Biochemist: The target is a bacterial PARP alpha-helical domain-containing protein.

Target sequence: MNNDRRDAITKIIERISEMQAMAASIREEVETIRDEEQEYFDNMPEGLANSERGEKAENAIDQLNQVIDDLESLGENDFAHCLTEAMT

Starting binder: MSAALRELLEFLQSLLRELERLARRSGSRRLRRFVARFRKLVERFERGRSRPGGWTPDEMERSIERAAAAA

All structures and changes in binding here are computed, not measured.

What happens with binder replacements Leu12Lys and Phe34Tyr?

Structural biologist: Leu12 touches target Met19 and Leu74; Phe34 touches target Phe79, Cys82 and Leu83. The variant is predicted to bind far more weakly, with no reliable pose. Charge or a hydroxyl may suit these greasy patches poorly.

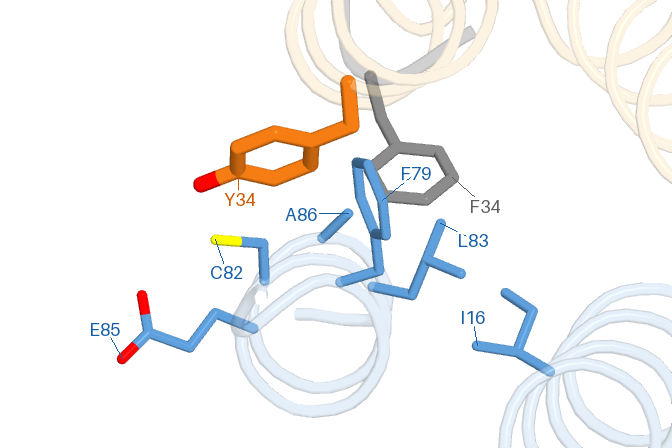
Phe34Tyr near target Phe79, Cys82 and Leu83, with the old side chain gray, the new orange and target residues blue. In every panel, a dashed line is a polar contact in that particular model; the text goes by what most predictions agree on, which may be fewer bonds.

Biochemist: What about Phe38Gln and Ala67Leu?

Structural biologist: Phe38 rests against target Phe79, while Ala67 has no lasting contact. This is a much poorer predicted binder, and its placement is uncertain. Losing aromatic packing is a plausible cause.

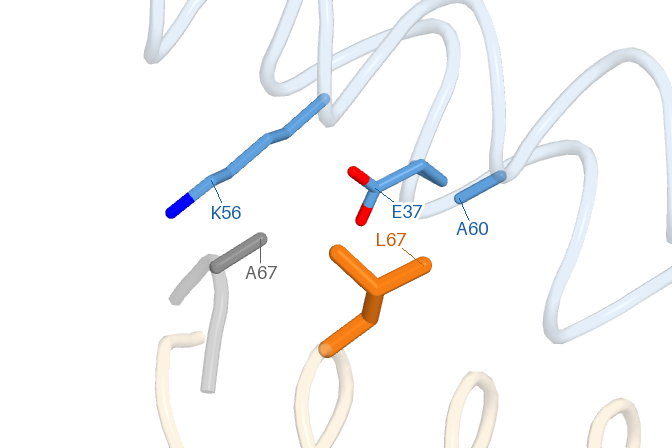
Ala67Leu, overlaid on the earlier pose, near target Glu37, Lys56 and Ala60.

Biochemist: And Ser26Glu with Ala67Gln?

Structural biologist: Of the original pair, only Ser26 steadily touches the target, at Arg5. The variant badly underperforms in silico, leaving no trustworthy structure to explain why.

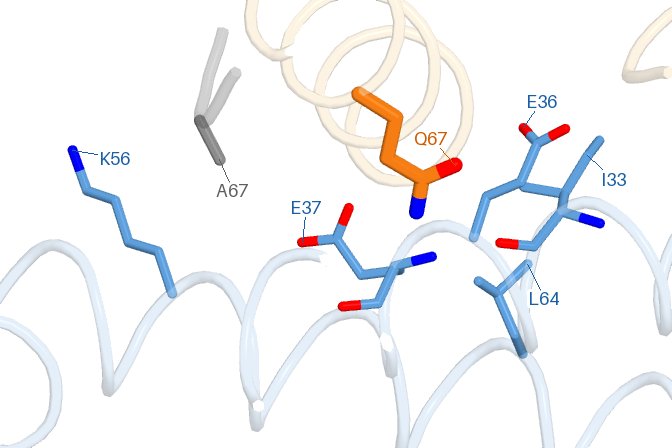
Ala67Gln, overlaid on the earlier pose, near target Glu36, Glu37 and Lys56.

Biochemist: How do Phe11Thr and Glu18Leu fare?

Structural biologist: Phe11 lies across target Arg15, Glu18 and Met22; the binder's own Glu18 grazes target Ile12 and Arg15. The pair is predicted to be very harmful. No dependable pose emerges, but threonine probably cannot cover the ring's surface.

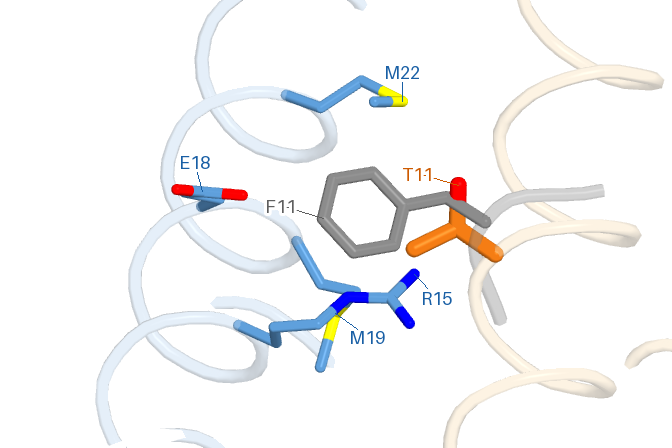
Phe11Thr near target Arg15, Glu18, Met19 and Met22.

Biochemist: What about Ser26Ala with Phe34Met?

Structural biologist: Ser26 meets target Arg5, and Phe34 the patch around target Phe79. These replacements are predicted to destabilize the complex greatly. The geometry is unresolved, though flexible methionine may substitute poorly for a flat ring.

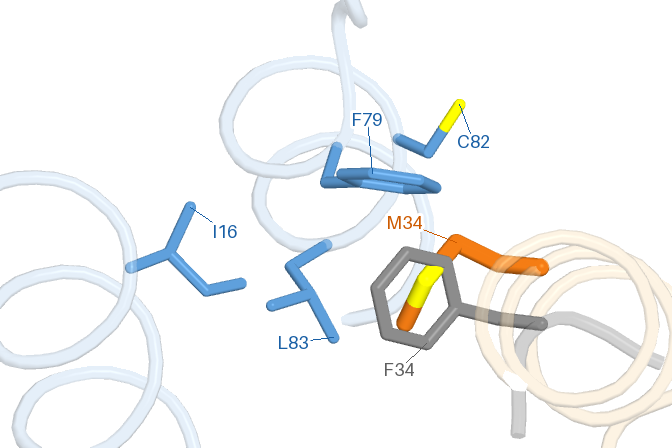
Phe34Met near target Phe79, Cys82 and Leu83.

Biochemist: And Leu22Glu with Leu41His?

Structural biologist: The leucines touch target Ala8 and Phe79, respectively. This variant is predicted to bind more tightly and becomes the incumbent, the design carried forward. Glu22 reaches target Ala8 and Ile9, His41 keeps its partner, and binder Leu19 gains target Leu83. Broader packing may help, though neither replacement can be credited alone.

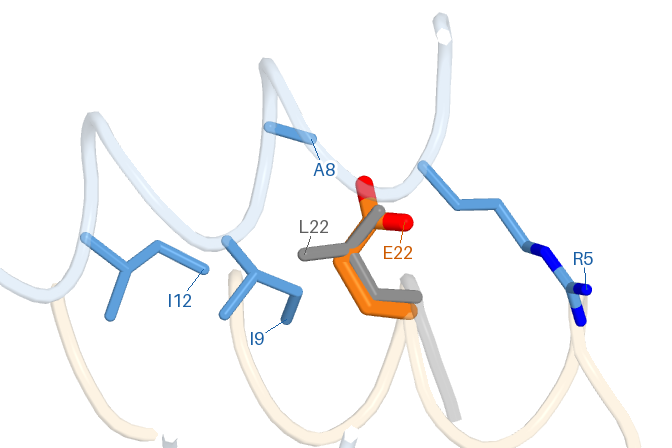
Leu22Glu near target Arg5, Ala8, Ile9 and Ile12.

Biochemist: On that background, what do Leu15Glu and Arg51Met do?

Structural biologist: Leu15 nestles against target Arg15, Ile16 and Met19, and Arg51 hydrogen-bonds to target Gln66. Predicted binding is far weaker, without a credible pose. Burying a carboxylate or losing the hydrogen bond could each be costly.

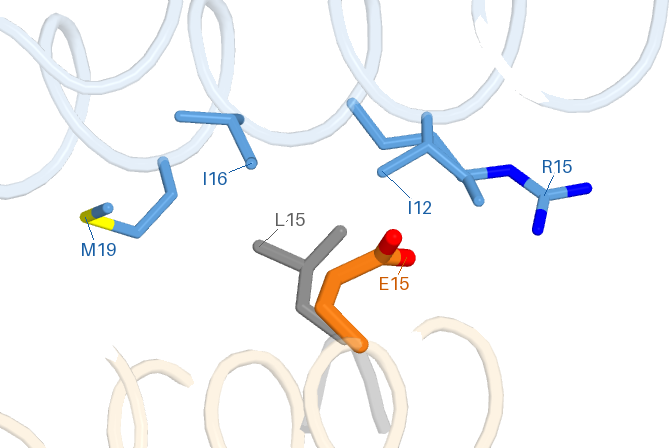
Leu15Glu near target Arg15, Ile16 and Met19.

Biochemist: Suppose Leu15Glu comes with Leu12Gln?

Structural biologist: Both leucines touch target Met19, among other neighbors. The variant underperforms the incumbent in silico. Gln12 retains target Met19 and Leu74; Glu15 forms a salt bridge to target Arg15 but abandons Ile16 and Met19. The bridge apparently cannot repay the lost hydrophobic packing.

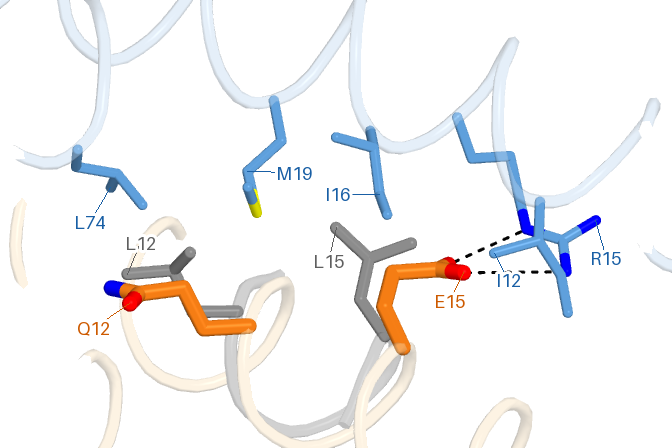
Leu15Glu and Leu12Gln near target Arg15, Ile16, Met19 and Leu74.

Biochemist: What about Phe11Tyr and Ser26Glu?

Structural biologist: Phe11 covers target Arg15, Glu18, Met19 and Met22, while Ser26 brushes target Arg5. The pair is predicted to be harmless but no real gain, so the incumbent stays. Tyr11 keeps the packing and hydrogen-bonds to target Glu18 and the Arg15 backbone; Glu26 makes a salt bridge with target Arg5. Shedding water from these groups may offset the benefit.

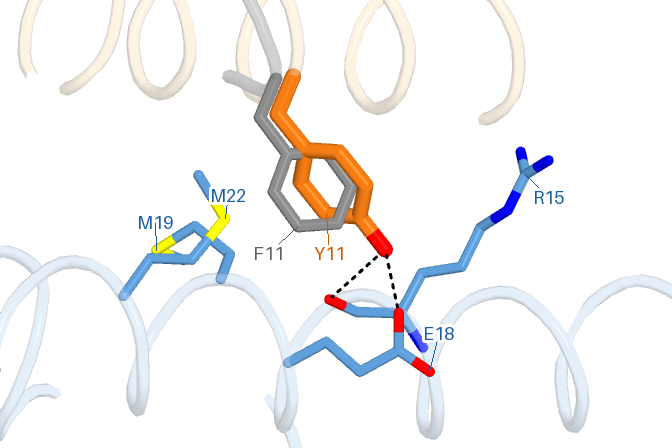
Phe11Tyr near target Arg15, Glu18, Met19 and Met22.

Biochemist: And Glu18Pro with Ala70Gln?

Structural biologist: Binder Glu18 touches target Ile12 and forms a salt bridge with Arg15; Ala70 skims target Tyr40. The result is a poorer predicted binder. Pro18 keeps only target Ile12, and Gln70 finds no steady partner. Besides removing the bridge, proline probably strains the first helix.

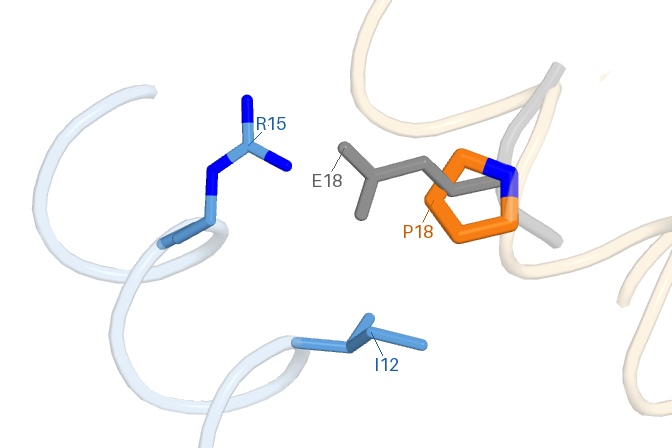
Glu18Pro near target Ile12 and Arg15.

Biochemist: How do Leu15Ile and Pro52Val fare?

Structural biologist: Leu15 contacts target Arg15, Ile16 and Met19, whereas Pro52 has no persistent partner. This variant is predicted to bind much more tightly and becomes the incumbent. Ile15 keeps the same neighbors, Val52 meets target Gln63 and Val67, and binder Met1 gains target Glu29 and Leu64. Valine may add packing and relax the second helix's end, but isoleucine could also contribute.

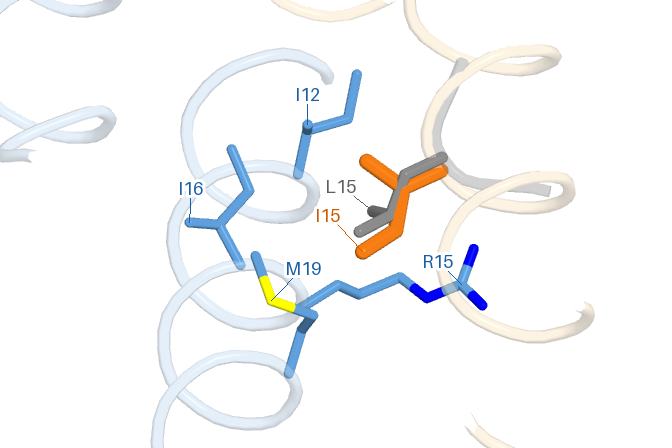
Leu15Ile near target Arg15, Ile16 and Met19.

Biochemist: From there, what about Ser14Thr and Glu18Gln?

Structural biologist: Both original residues hold target Arg15, serine by hydrogen bond and glutamate by salt bridge. The replacements are predicted to be very harmful. Thr14 disengages, and Gln18 merely rests against target Ile12 and Arg15, suggesting that the polar grip matters.

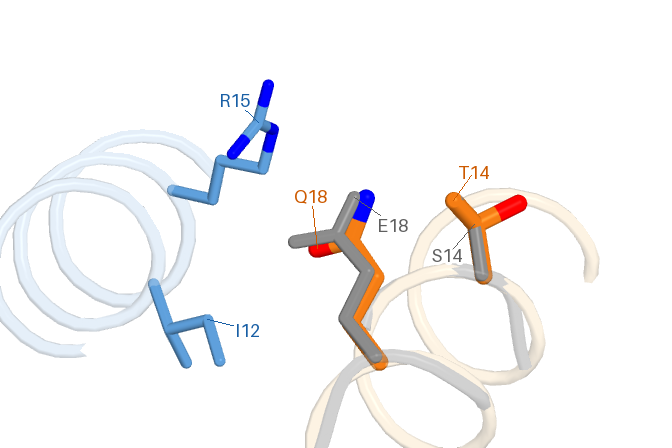
Glu18Gln and Ser14Thr near target Ile12 and Arg15.

Biochemist: And Met1Val with Leu31Arg?

Structural biologist: Met1 touches target Val30, Ile33 and Leu64, with a backbone hydrogen bond to Glu29; Leu31 grazes target Leu83 and Ala86. The variant falls far behind in silico. Val1 touches only target Glu29 and Ile33. Arg31 hydrogen-bonds to the target backbone at Ala86 and Met87 but approaches Arg5. Lost packing and charge repulsion are both plausible causes.

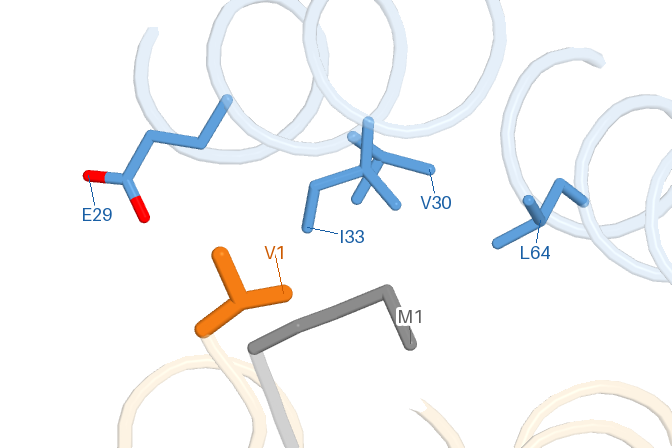
Met1Val near target Glu29, Val30, Ile33 and Leu64.

Biochemist: What do Leu8Val and Phe34Asp do?

Structural biologist: Leu8 sits against target Met22, Ala23 and Ile26, and Phe34 against target Phe79, Cys82 and Leu83. The pair is predicted to destabilize the complex severely. The binder docks differently, with Val8 on target Phe79 and Asp34 beside the like-charged target Glu29. Weakened hydrophobic anchors probably undo the original arrangement.

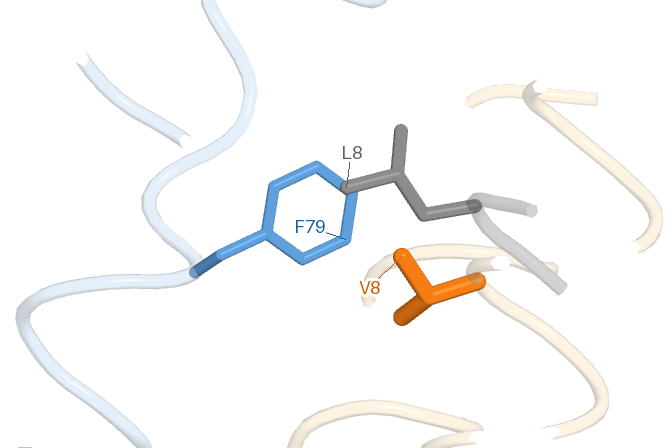
Leu8Val near target Phe79, with the old binder overlaid on the new pose.

Biochemist: How about Glu18Gln with Phe45Arg?

Structural biologist: Binder Glu18 pairs with target Arg15, and Phe45 covers target Leu71 and Leu74. The variant is predicted to bind more weakly. In a shifted pose, Gln18 hydrogen-bonds to target Arg15, while Arg45 trades target Leu71 for a salt bridge with Asp70. These links seem not to replace what is lost.

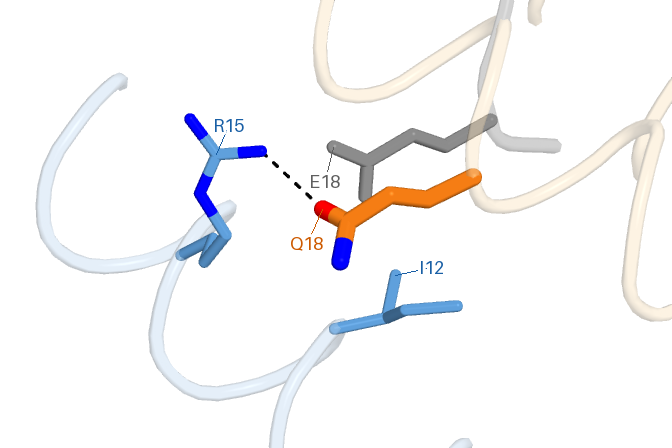
Glu18Gln near target Ile12 and Arg15.

Biochemist: And Leu5Ile with Ser14Asp?

Structural biologist: Leu5 lightly touches target Ile26 and Val67; Ser14 hydrogen-bonds to target Arg15. This is a far poorer predicted binder. Ile5 keeps the light contacts, but Asp14 only brushes the arginine despite its opposite charge, and binder Met1 loses target Glu29 and Leu64. Geometry may matter more than charge here.

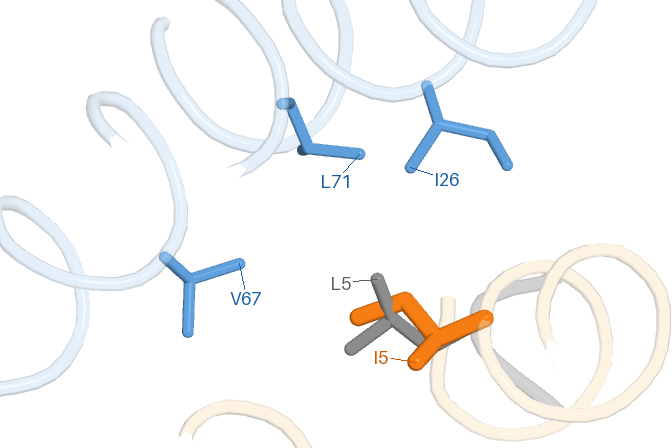
Leu5Ile near target Ile26, Val67 and Leu71.

Biochemist: What about Glu18His and Glu65Ala?

Structural biologist: Binder Glu18 engages target Ile12 and Arg15, while Glu65 has no stable target contact. Predicted binding is much weaker. His18 retains only target Ile12, and binder Ser14 loses its hydrogen bond too. Releasing target Arg15 is the likely cost, although Ala65 may contribute.

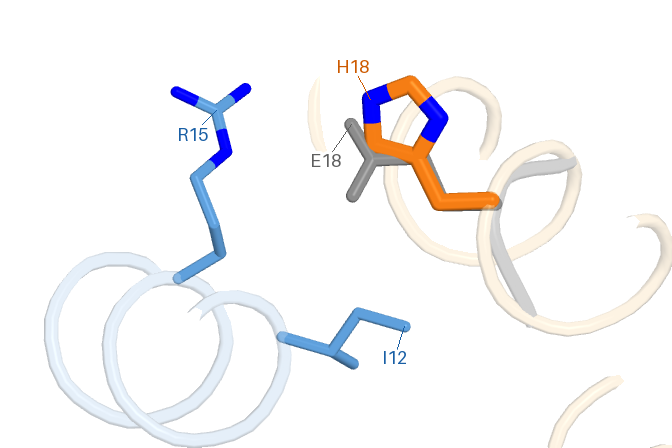
Glu18His near target Ile12 and Arg15.

Biochemist: How do Arg30Lys and Phe45Tyr fare?

Structural biologist: Arg30 touches target Ala86 and hydrogen-bonds to the backbone of Glu85 and Thr88; Phe45 covers target Leu71 and Leu74. The variant roughly ties in silico, so the incumbent stays. Both new residues preserve the packing, but Lys30 drops the hydrogen bonds, which may therefore add little.

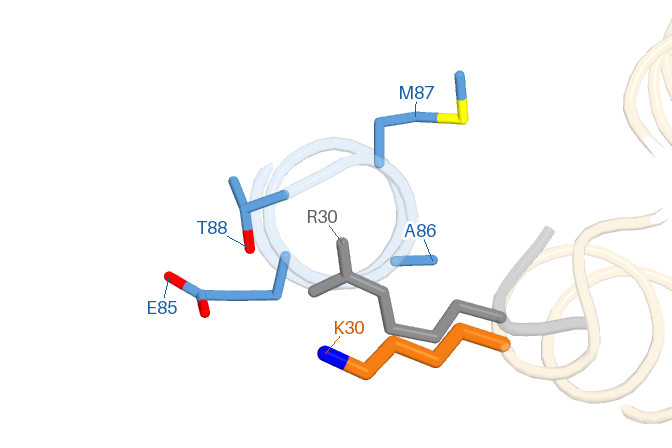
Arg30Lys near target Glu85, Ala86 and Thr88.

Biochemist: And Leu12Trp with Ser28Ile?

Structural biologist: Leu12 meets target Met19 and Leu74, and Ser28 skims target Ala86. The pair is predicted to be very harmful. Trp12 adds target Phe79, and Ile28 reaches target Arg5 and Met87, but binder Met1 loses contacts and His41 loses a hydrogen bond to target Ser73. Extra bulk may disturb the fit elsewhere.

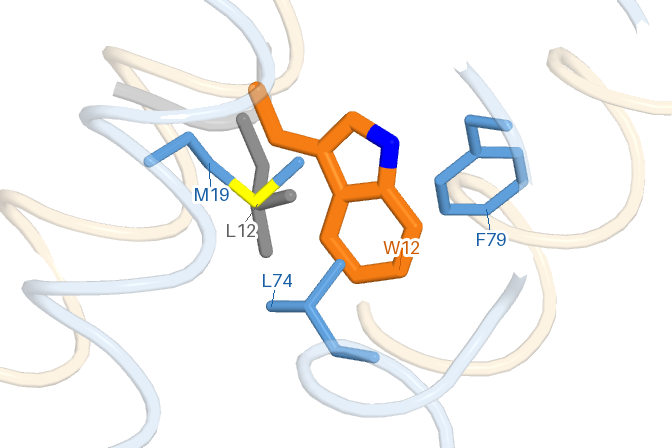
Leu12Trp near target Met19, Leu74 and Phe79.

Biochemist: Which design comes out best?

Structural biologist: The incumbent carrying Leu15Ile, Leu22Glu, Leu41His and Pro52Val. It is predicted to bind far more tightly than the start, with a confidently modelled interface.

Final binder: MSAALRELLEFLQSILRELEREARRSGSRRLRRFVARFRKHVERFERGRSRVGGWTPDEMERSIERAAAAA

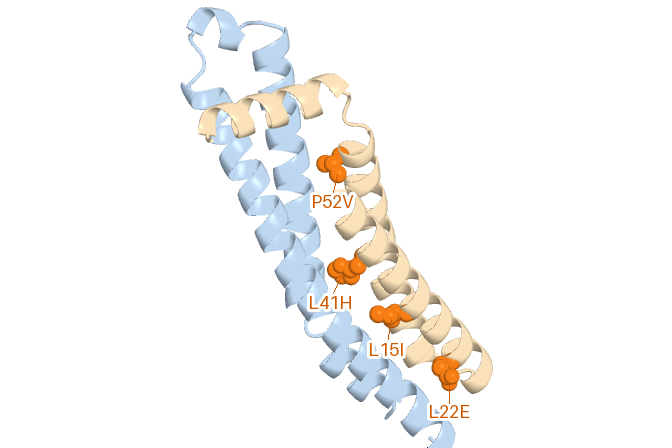
The final complex, target pale blue and binder pale orange, with side chains that differ from the start as orange spheres.

Biochemist: So what does this target want from a binder?

Structural biologist: The predictions favor hydrophobic side chains along its helices: binder Met1, Leu8, Leu12, Ile15 and Val52, with aromatic rings at 11, 34, 38 and 45. Tyrosine appears tolerated at 11 and 45. They also favor binder Ser14 and Glu18 holding target Arg15, and binder Glu22 together with His41.

Because replacements come in pairs, each positional preference is an inference. Still, the predictions argue against putting charge into the hydrophobic patches, shrinking the anchors, adding bulk at binder positions 12 and 28 together, or loosening the hold on target Arg15.